Researcher: An arginine on a helix, hydrogen-bonded to the backbone of our nanobody's CDR3 loop, marks the site on this target, an anti-sigma factor antagonist from Eubacteriales.

Target sequence: MNVTIEKCGDELIAALAGEIDHHNSKQIREAIDAELERGGYKLLTFDLESVSFMDSSGIGIVLGRYKVVSKRGGRLRIINANRRVERILRMAGIFSIAEYRQRRA

Starting nanobody: QVKLQQSGGGLVQPGGSLRLSCAASESNNDNLIQGWYRQAPGNQRELVATILGDFIANYADSVKGRFTISRDNAKNTVYLQMNNLEPGDTAVYYCNLFEFGRYDDFPDYWGQGTQVTVSS

Structure prediction before any mutation:
Amino acid sequence: MNVTIEKCGDELIAALAGEIDHHNSKQIREAIDAELERGGYKLLTFDLESVSFMDSSGIGIVLGRYKVVSKRGGRLRIINANRRVERILRMAGIFSIAEYRQRRA
Amino acid sequence: QVKLQQSGGGLVQPGGSLRLSCAASESNNDNLIQGWYRQAPGNQRELVATILGDFIANYADSVKGRFTISRDNAKNTVYLQMNNLEPGDTAVYYCNLFEFGRYDDFPDYWGQGTQVTVSS
Repeated sequence: MNVTIEKCGDELIAALAGEIDHHNSKQIREAIDAELERGGYKLLTFDLESVSFMDSSGIGIVLGRYKVVSKRGGRLRIINANRRVERILRMAGIFSIAEYRQRRA
Repeated sequence: QVKLQQSGGGLVQPGGSLRLSCAASESNNDNLIQGWYRQAPGNQRELVATILGDFIANYADSVKGRFTISRDNAKNTVYLQMNNLEPGDTAVYYCNLFEFGRYDDFPDYWGQGTQVTVSS
């Protein structure tokens, strides 16, 4: 399973796992969007602890959900990216639109 | 192996405009992040703008609304249009190309640098 959804008050947590690419991006988007349609979330958190790699389709998941959440006044957060994924996200400019919590060294 | 050739730059008065170009020797449009960085004397190199492929751009707060990054896929070239230039924009500007994939060997490629000087 490449995505697990957890709710905590007004926070929605999407824990992603494995290699995020075009093979699994639709399922991940649909799972997150289904919960966002329920409404009431002020914060969407991507937990990337179990993510080993993310390609451009994975970055698209993050950006697409940012656009949805930000239009509703919510915020985006990313946590627990490994060094490889963190570098990809930083170079793509994601940390200019998302709060980031760096994985402990 | 990718090589980056920069052009543009020079001396301009405050309020002026410049367009920087960075041509890459190879094309890879799938997992490719290109960007512009700048370094003024005595400072660390700082991010100016990045673009993912040809459609998702991000900017440093200090340049938002004044600078525009774009990419011409047919020419393997990324551009930085700099408008309303200020003395604080004076720096050497470097283009960067970052390829990423499933394997760990993710080389960064850097252009040679071009001087931008904004002064009266």

Modeller: That is Arg84. All structures here are computed, as is every verdict on whether binding rises, falls or holds. Nanobody numbering is sequential, and each variant is compared with the template, the best design so far.

Researcher: In CDR2, Leu52 rests on the target's Ile59, and Ile56 on its Leu63. What does L52I+I56F do?

Modeller: It is predicted to strengthen binding greatly and becomes the template. Ile52 stays on Ile59, while Phe56 reaches both Leu63 and Gly93. The ring may cover this nonpolar patch better, though either substitution could contribute.

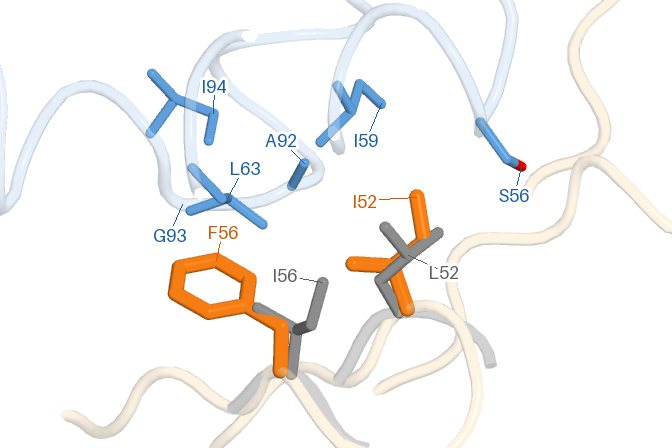
L52I+I56F near target Ile59, Leu63 and Gly93, with old side chains gray, new ones orange and target residues blue. These views use one predicted model apiece and draw its polar contacts as dashes; the text counts only contacts that most of the models share.

Researcher: And N58Y+F98K+R102Y? Asn58 hydrogen-bonds to target Ser96. In CDR3, Phe98 lies against target Arg87 and Met91, and Arg102 forms salt bridges with Glu19 and Asp21.

Modeller: A large predicted loss. Tyr58 only grazes Ser96, Lys98 keeps just Met91, and Tyr102 hydrogen-bonds to Glu19 without replacing the salt bridges. Lost charge pairing and a lysine near Arg87 are both plausible causes.

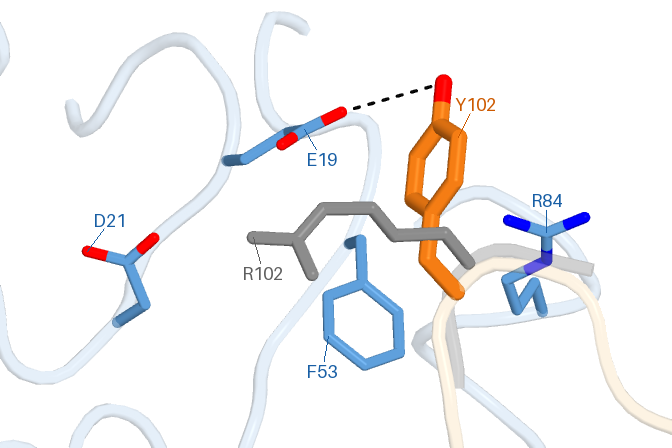
R102Y near target Glu19, Asp21, Phe53 and Arg84.

Researcher: Tyr103 only brushes target Arg84. How does Y103F fare?

Modeller: It ranks about level, so the template stays. Phe103 makes the same glancing contact, suggesting the hydroxyl adds little.

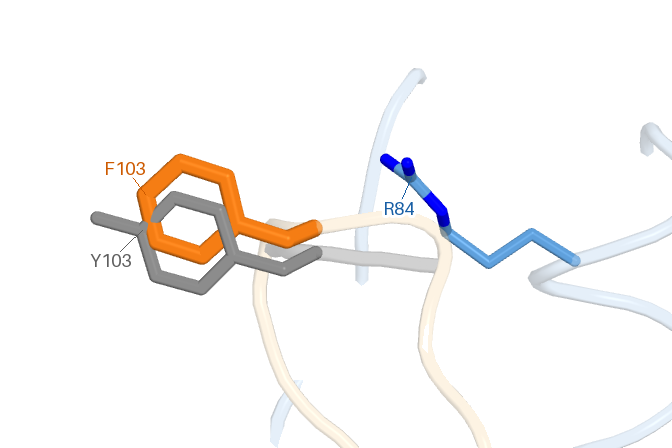
Y103F beside target Arg84.

Researcher: In CDR1, Asn31 touches target Asp55 and hydrogen-bonds to Ser56, including its backbone. What about N31I?

Modeller: The modelled interface deteriorates sharply, leaving no reliable pose. Isoleucine's side chain cannot hydrogen-bond, which probably leaves those polar groups without a partner.

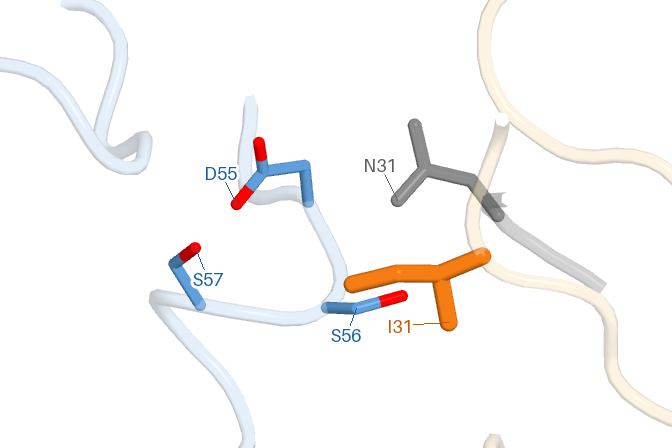
N31I, laid onto the earlier pose, near target Asp55, Ser56 and Ser57.

Researcher: Consider I52A+F100Y+G101S. Ile52 touches target Ile59, Phe100 nestles among Phe53, Asp55, Ile59 and Ile88, and Gly101's backbone bonds to Arg84.

Modeller: Predicted binding is essentially unchanged, and nothing is kept. Ala52 touches Ala92, while the nanobody's Phe55 picks up Ile59. Tyr100 bonds to the Ser56 backbone, Asn31 loses a bond to that serine, and Ser101 still holds Arg84. These exchanges may cancel.

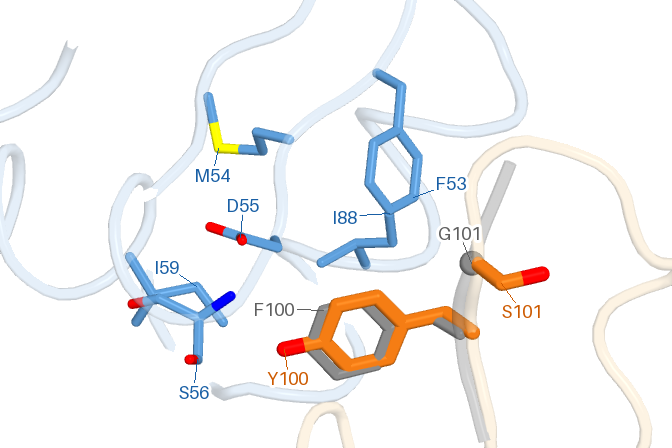
F100Y+G101S with target Phe53, Asp55, Ser56, Ile59 and Ile88.

Researcher: What of F56W+G101E+Y103W? Phe56 covers target Leu63 and Gly93, while Gly101 and Tyr103 meet Arg84.

Modeller: The rank hardly moves, so the template stands. Trp56 touches Leu63 and Ile97 and bonds to the Ala92 backbone. Trp103 merely skims Arg84. Glu101 keeps its backbone bond there, which presumably explains why different side chains fit at 101.

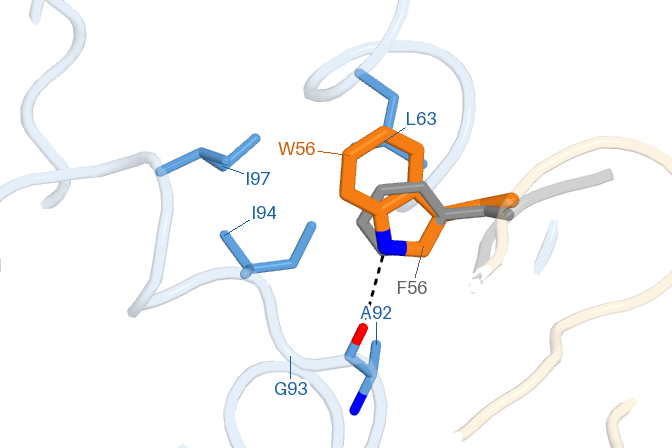
F56W near target Leu63, Ala92 and Ile97.

Researcher: Next is T50S+F98D+D108S. Thr50 in CDR2 grazes target Met91 and Ala92, Phe98 sits on Arg87 and Met91, and Asp108 in CDR3 forms a salt bridge with Arg87.

Modeller: This is a far poorer predicted binder, with no dependable pose. It removes both a ring and a charge partner from beside Arg87, and either could account for the drop.

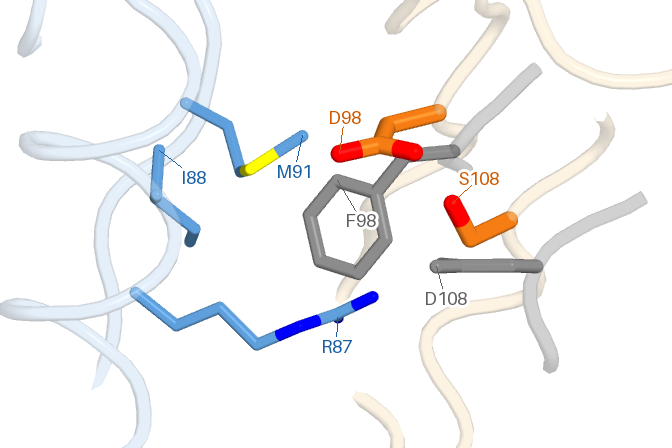
F98D+D108S near target Arg87, Ile88 and Met91.

Researcher: And I33M+T50L+Y103R? Ile33 in CDR1 presses on target Met91 and Ala92, which Thr50 skims, and Tyr103 brushes Arg84.

Modeller: It ranks far lower, and its placement is uncertain. Longer side chains may crowd Met91 and Ala92, or Arg103 may repel Arg84.

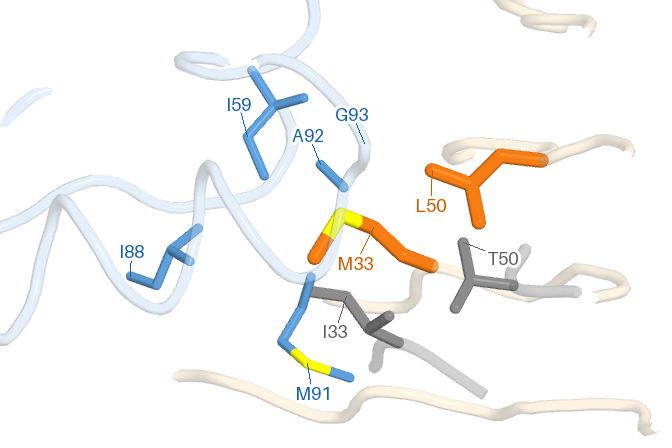
I33M+T50L near target Ile88, Met91 and Ala92.

Researcher: What if D108A alone replaces the aspartate paired with target Arg87?

Modeller: That is predicted to weaken binding severely. Ala108 has no stable target contact, and Gly101 loses its bond to Arg84. The salt bridge therefore seems to help position CDR3 as well as supply attraction.

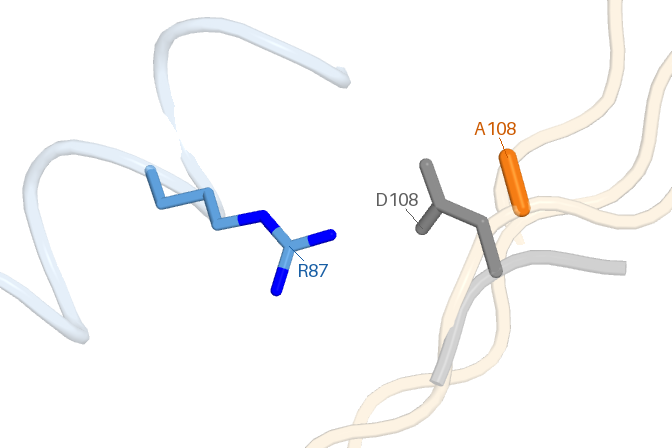
D108A beside target Arg87.

Researcher: How about D30N+I33L+F56I? Asp30 in CDR1 grazes target Ser56, Ile33 meets Met91 and Ala92, and Phe56 meets Leu63 and Gly93.

Modeller: Another large predicted loss, without a trustworthy pose. Position 56 reverts to its starting residue, and leucine's different branching may fit poorly at 33, but the effects cannot be separated.

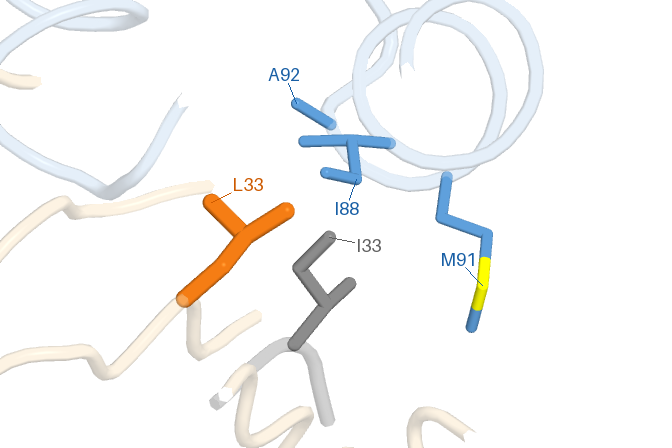
I33L near target Ile88, Met91 and Ala92.

Researcher: Ile52 and Phe100 both touch target Ile59, with Phe100 also reaching Phe53, Asp55 and Ile88. What follows from I52R+F100I?

Modeller: The variant ranks much lower and has no convincing pose. Arginine would bring charge onto a greasy surface, and isoleucine may fill less space than a ring. The earlier alanine and tyrosine posed neither problem.

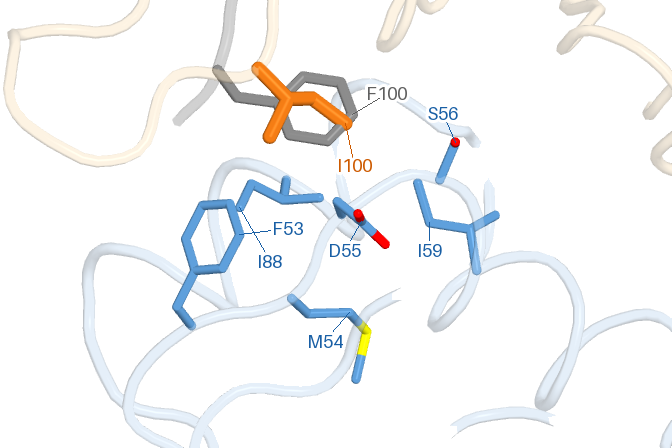
F100I among target Phe53, Asp55, Ile59 and Ile88.

Researcher: Asp104 in CDR3 makes only faint contact with target Arg84. What does D104S give?

Modeller: A predicted gain, and the new template. Ser104 bonds to Arg84 through its backbone, so a small neutral side chain may help the loop settle. That is tentative, since Asp104 makes this bond too in F56W+G101E+Y103W.

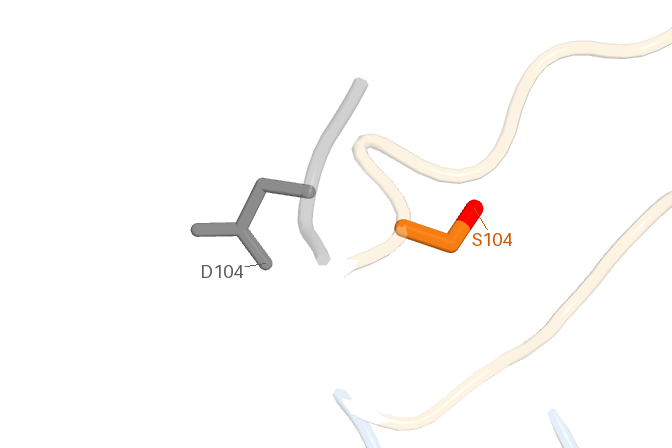
D104S, with the old binder laid onto the new pose and no target residue close enough to draw.

Researcher: And I33M+F106H? Ile33 contacts target Met91 and Ala92, while Phe106 in CDR3 lies across Arg84, Arg87 and Ile88.

Modeller: The modelled interface deteriorates greatly. Met33 adds Ile88, but His106 has no lasting contact, and the bonds from Asn31 to the Ser56 backbone and from Asn58 to Ser96 disappear. Lost nonpolar cover at 106 is a likely cause, though Met33 may share responsibility.

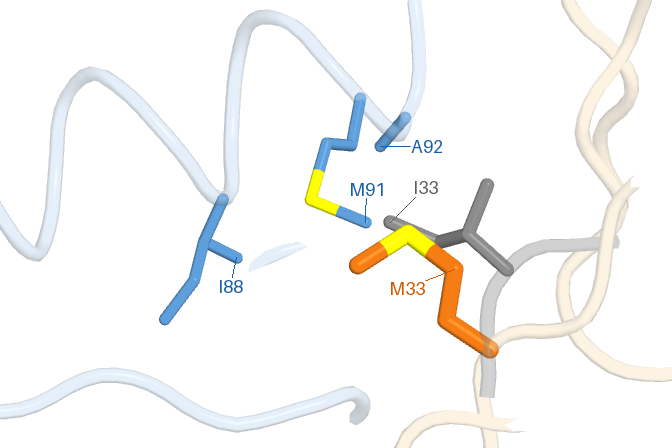
I33M near target Ile88, Met91 and Ala92.

Researcher: Back to Asn31, which touches target Asp55 and bonds to Ser56. What about N31D?

Modeller: Predicted binding holds steady, and the template is retained. Asp31 keeps the Ser56 bonds despite the like charge of nearby Asp55. Set beside N31I, this suggests that accepting hydrogen bonds is what matters here.

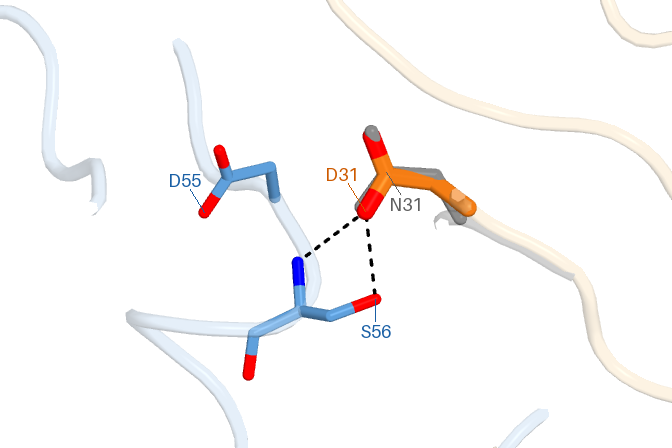
N31D beside target Asp55 and Ser56.

Researcher: How does F56W+S104D compare? Phe56 lies on target Leu63 and Gly93, and Ser104's backbone bonds to Arg84.

Modeller: It is a poorer predicted binder. Trp56 reaches Leu63, Lys67 and Ile97, but Asp104 has no consistent contact. Tryptophan appears in an earlier neutral variant, so undoing D104S is the likelier cause.

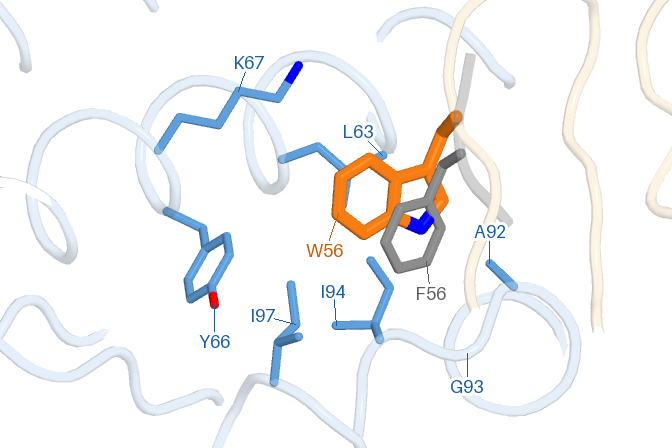
F56W near target Leu63, Lys67 and Ile97.

Researcher: What about N58I+D105K+F106M? Asn58 touches target Gly93 and bonds to Ser96, Asp105 has no steady partner, and Phe106 covers Arg84, Arg87 and Ile88.

Modeller: The modelled interface improves, and all three are kept. Ile58 trades the hydrogen bond for packing against Leu63, Gly93, Ile94 and Ile97. Lys105 just skims Arg87, while Met106 preserves the old contacts and adds a backbone bond to Arg87. Nanobody Thr50 also bonds to the Ala92 backbone. Broader nonpolar burial at 58 may help, but no substitution is isolated.

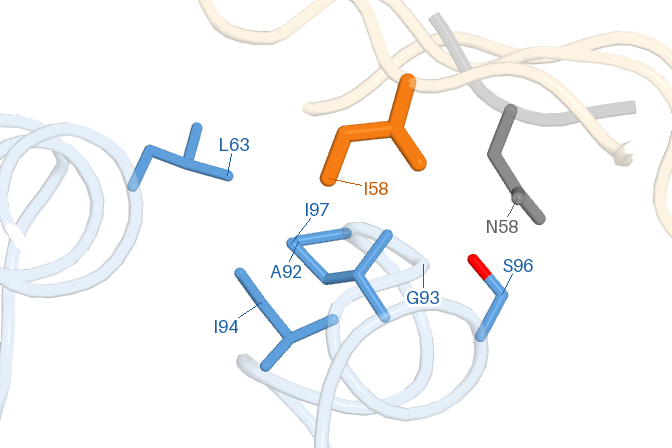
N58I near target Leu63, Gly93, Ile94, Ser96 and Ile97.

Researcher: Which design is best overall?

Modeller: That one, carrying L52I+I56F+N58I+D104S+D105K+F106M. It is a far better predicted binder than the start, with a confidently modelled interface.

Final nanobody: QVKLQQSGGGLVQPGGSLRLSCAASESNNDNLIQGWYRQAPGNQRELVATIIGDFFAIYADSVKGRFTISRDNAKNTVYLQMNNLEPGDTAVYYCNLFEFGRYSKMPDYWGQGTQVTVSS

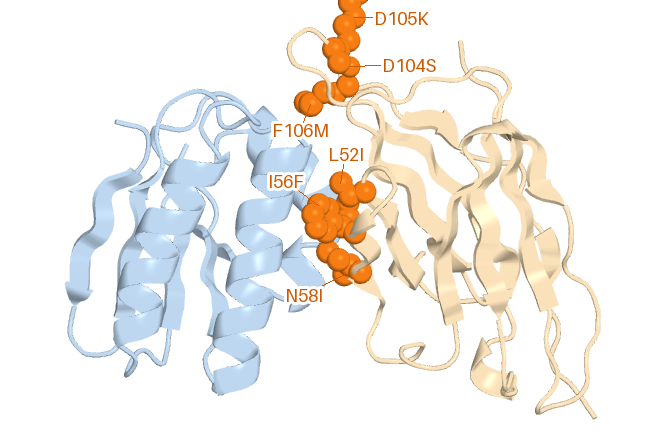
The final complex, with the target pale blue, the binder pale orange and side chains that differ from the start as orange spheres.

Researcher: So what does this target want from a binder?

Modeller: The predictions favor nonpolar cover with polar anchors around it. Ile52, Phe56 and Ile58 cover the target's Ile59, Leu63 and Ile94 region. Ile33, Phe98, Phe100 and Met106 pack around its Ile88, Met91 and Ala92, though evidence for each comes from combined substitutions.

The clearest preferences are a hydrogen-bond acceptor at 31 for target Ser56 and an aspartate at 108 for Arg87. The favored design also keeps Arg102 against target Glu19 and Asp21, with the CDR3 backbone holding Arg84. Serine ranks above aspartate at 104, while 101 and 103 tolerate some variety.

The predictions argue against a greasy residue at 31 or losing the charge at 108. More tentatively, they disfavor replacing Ile33 or Arg102, charges at 52 or 98, a nonaromatic residue at 100, and histidine at 106.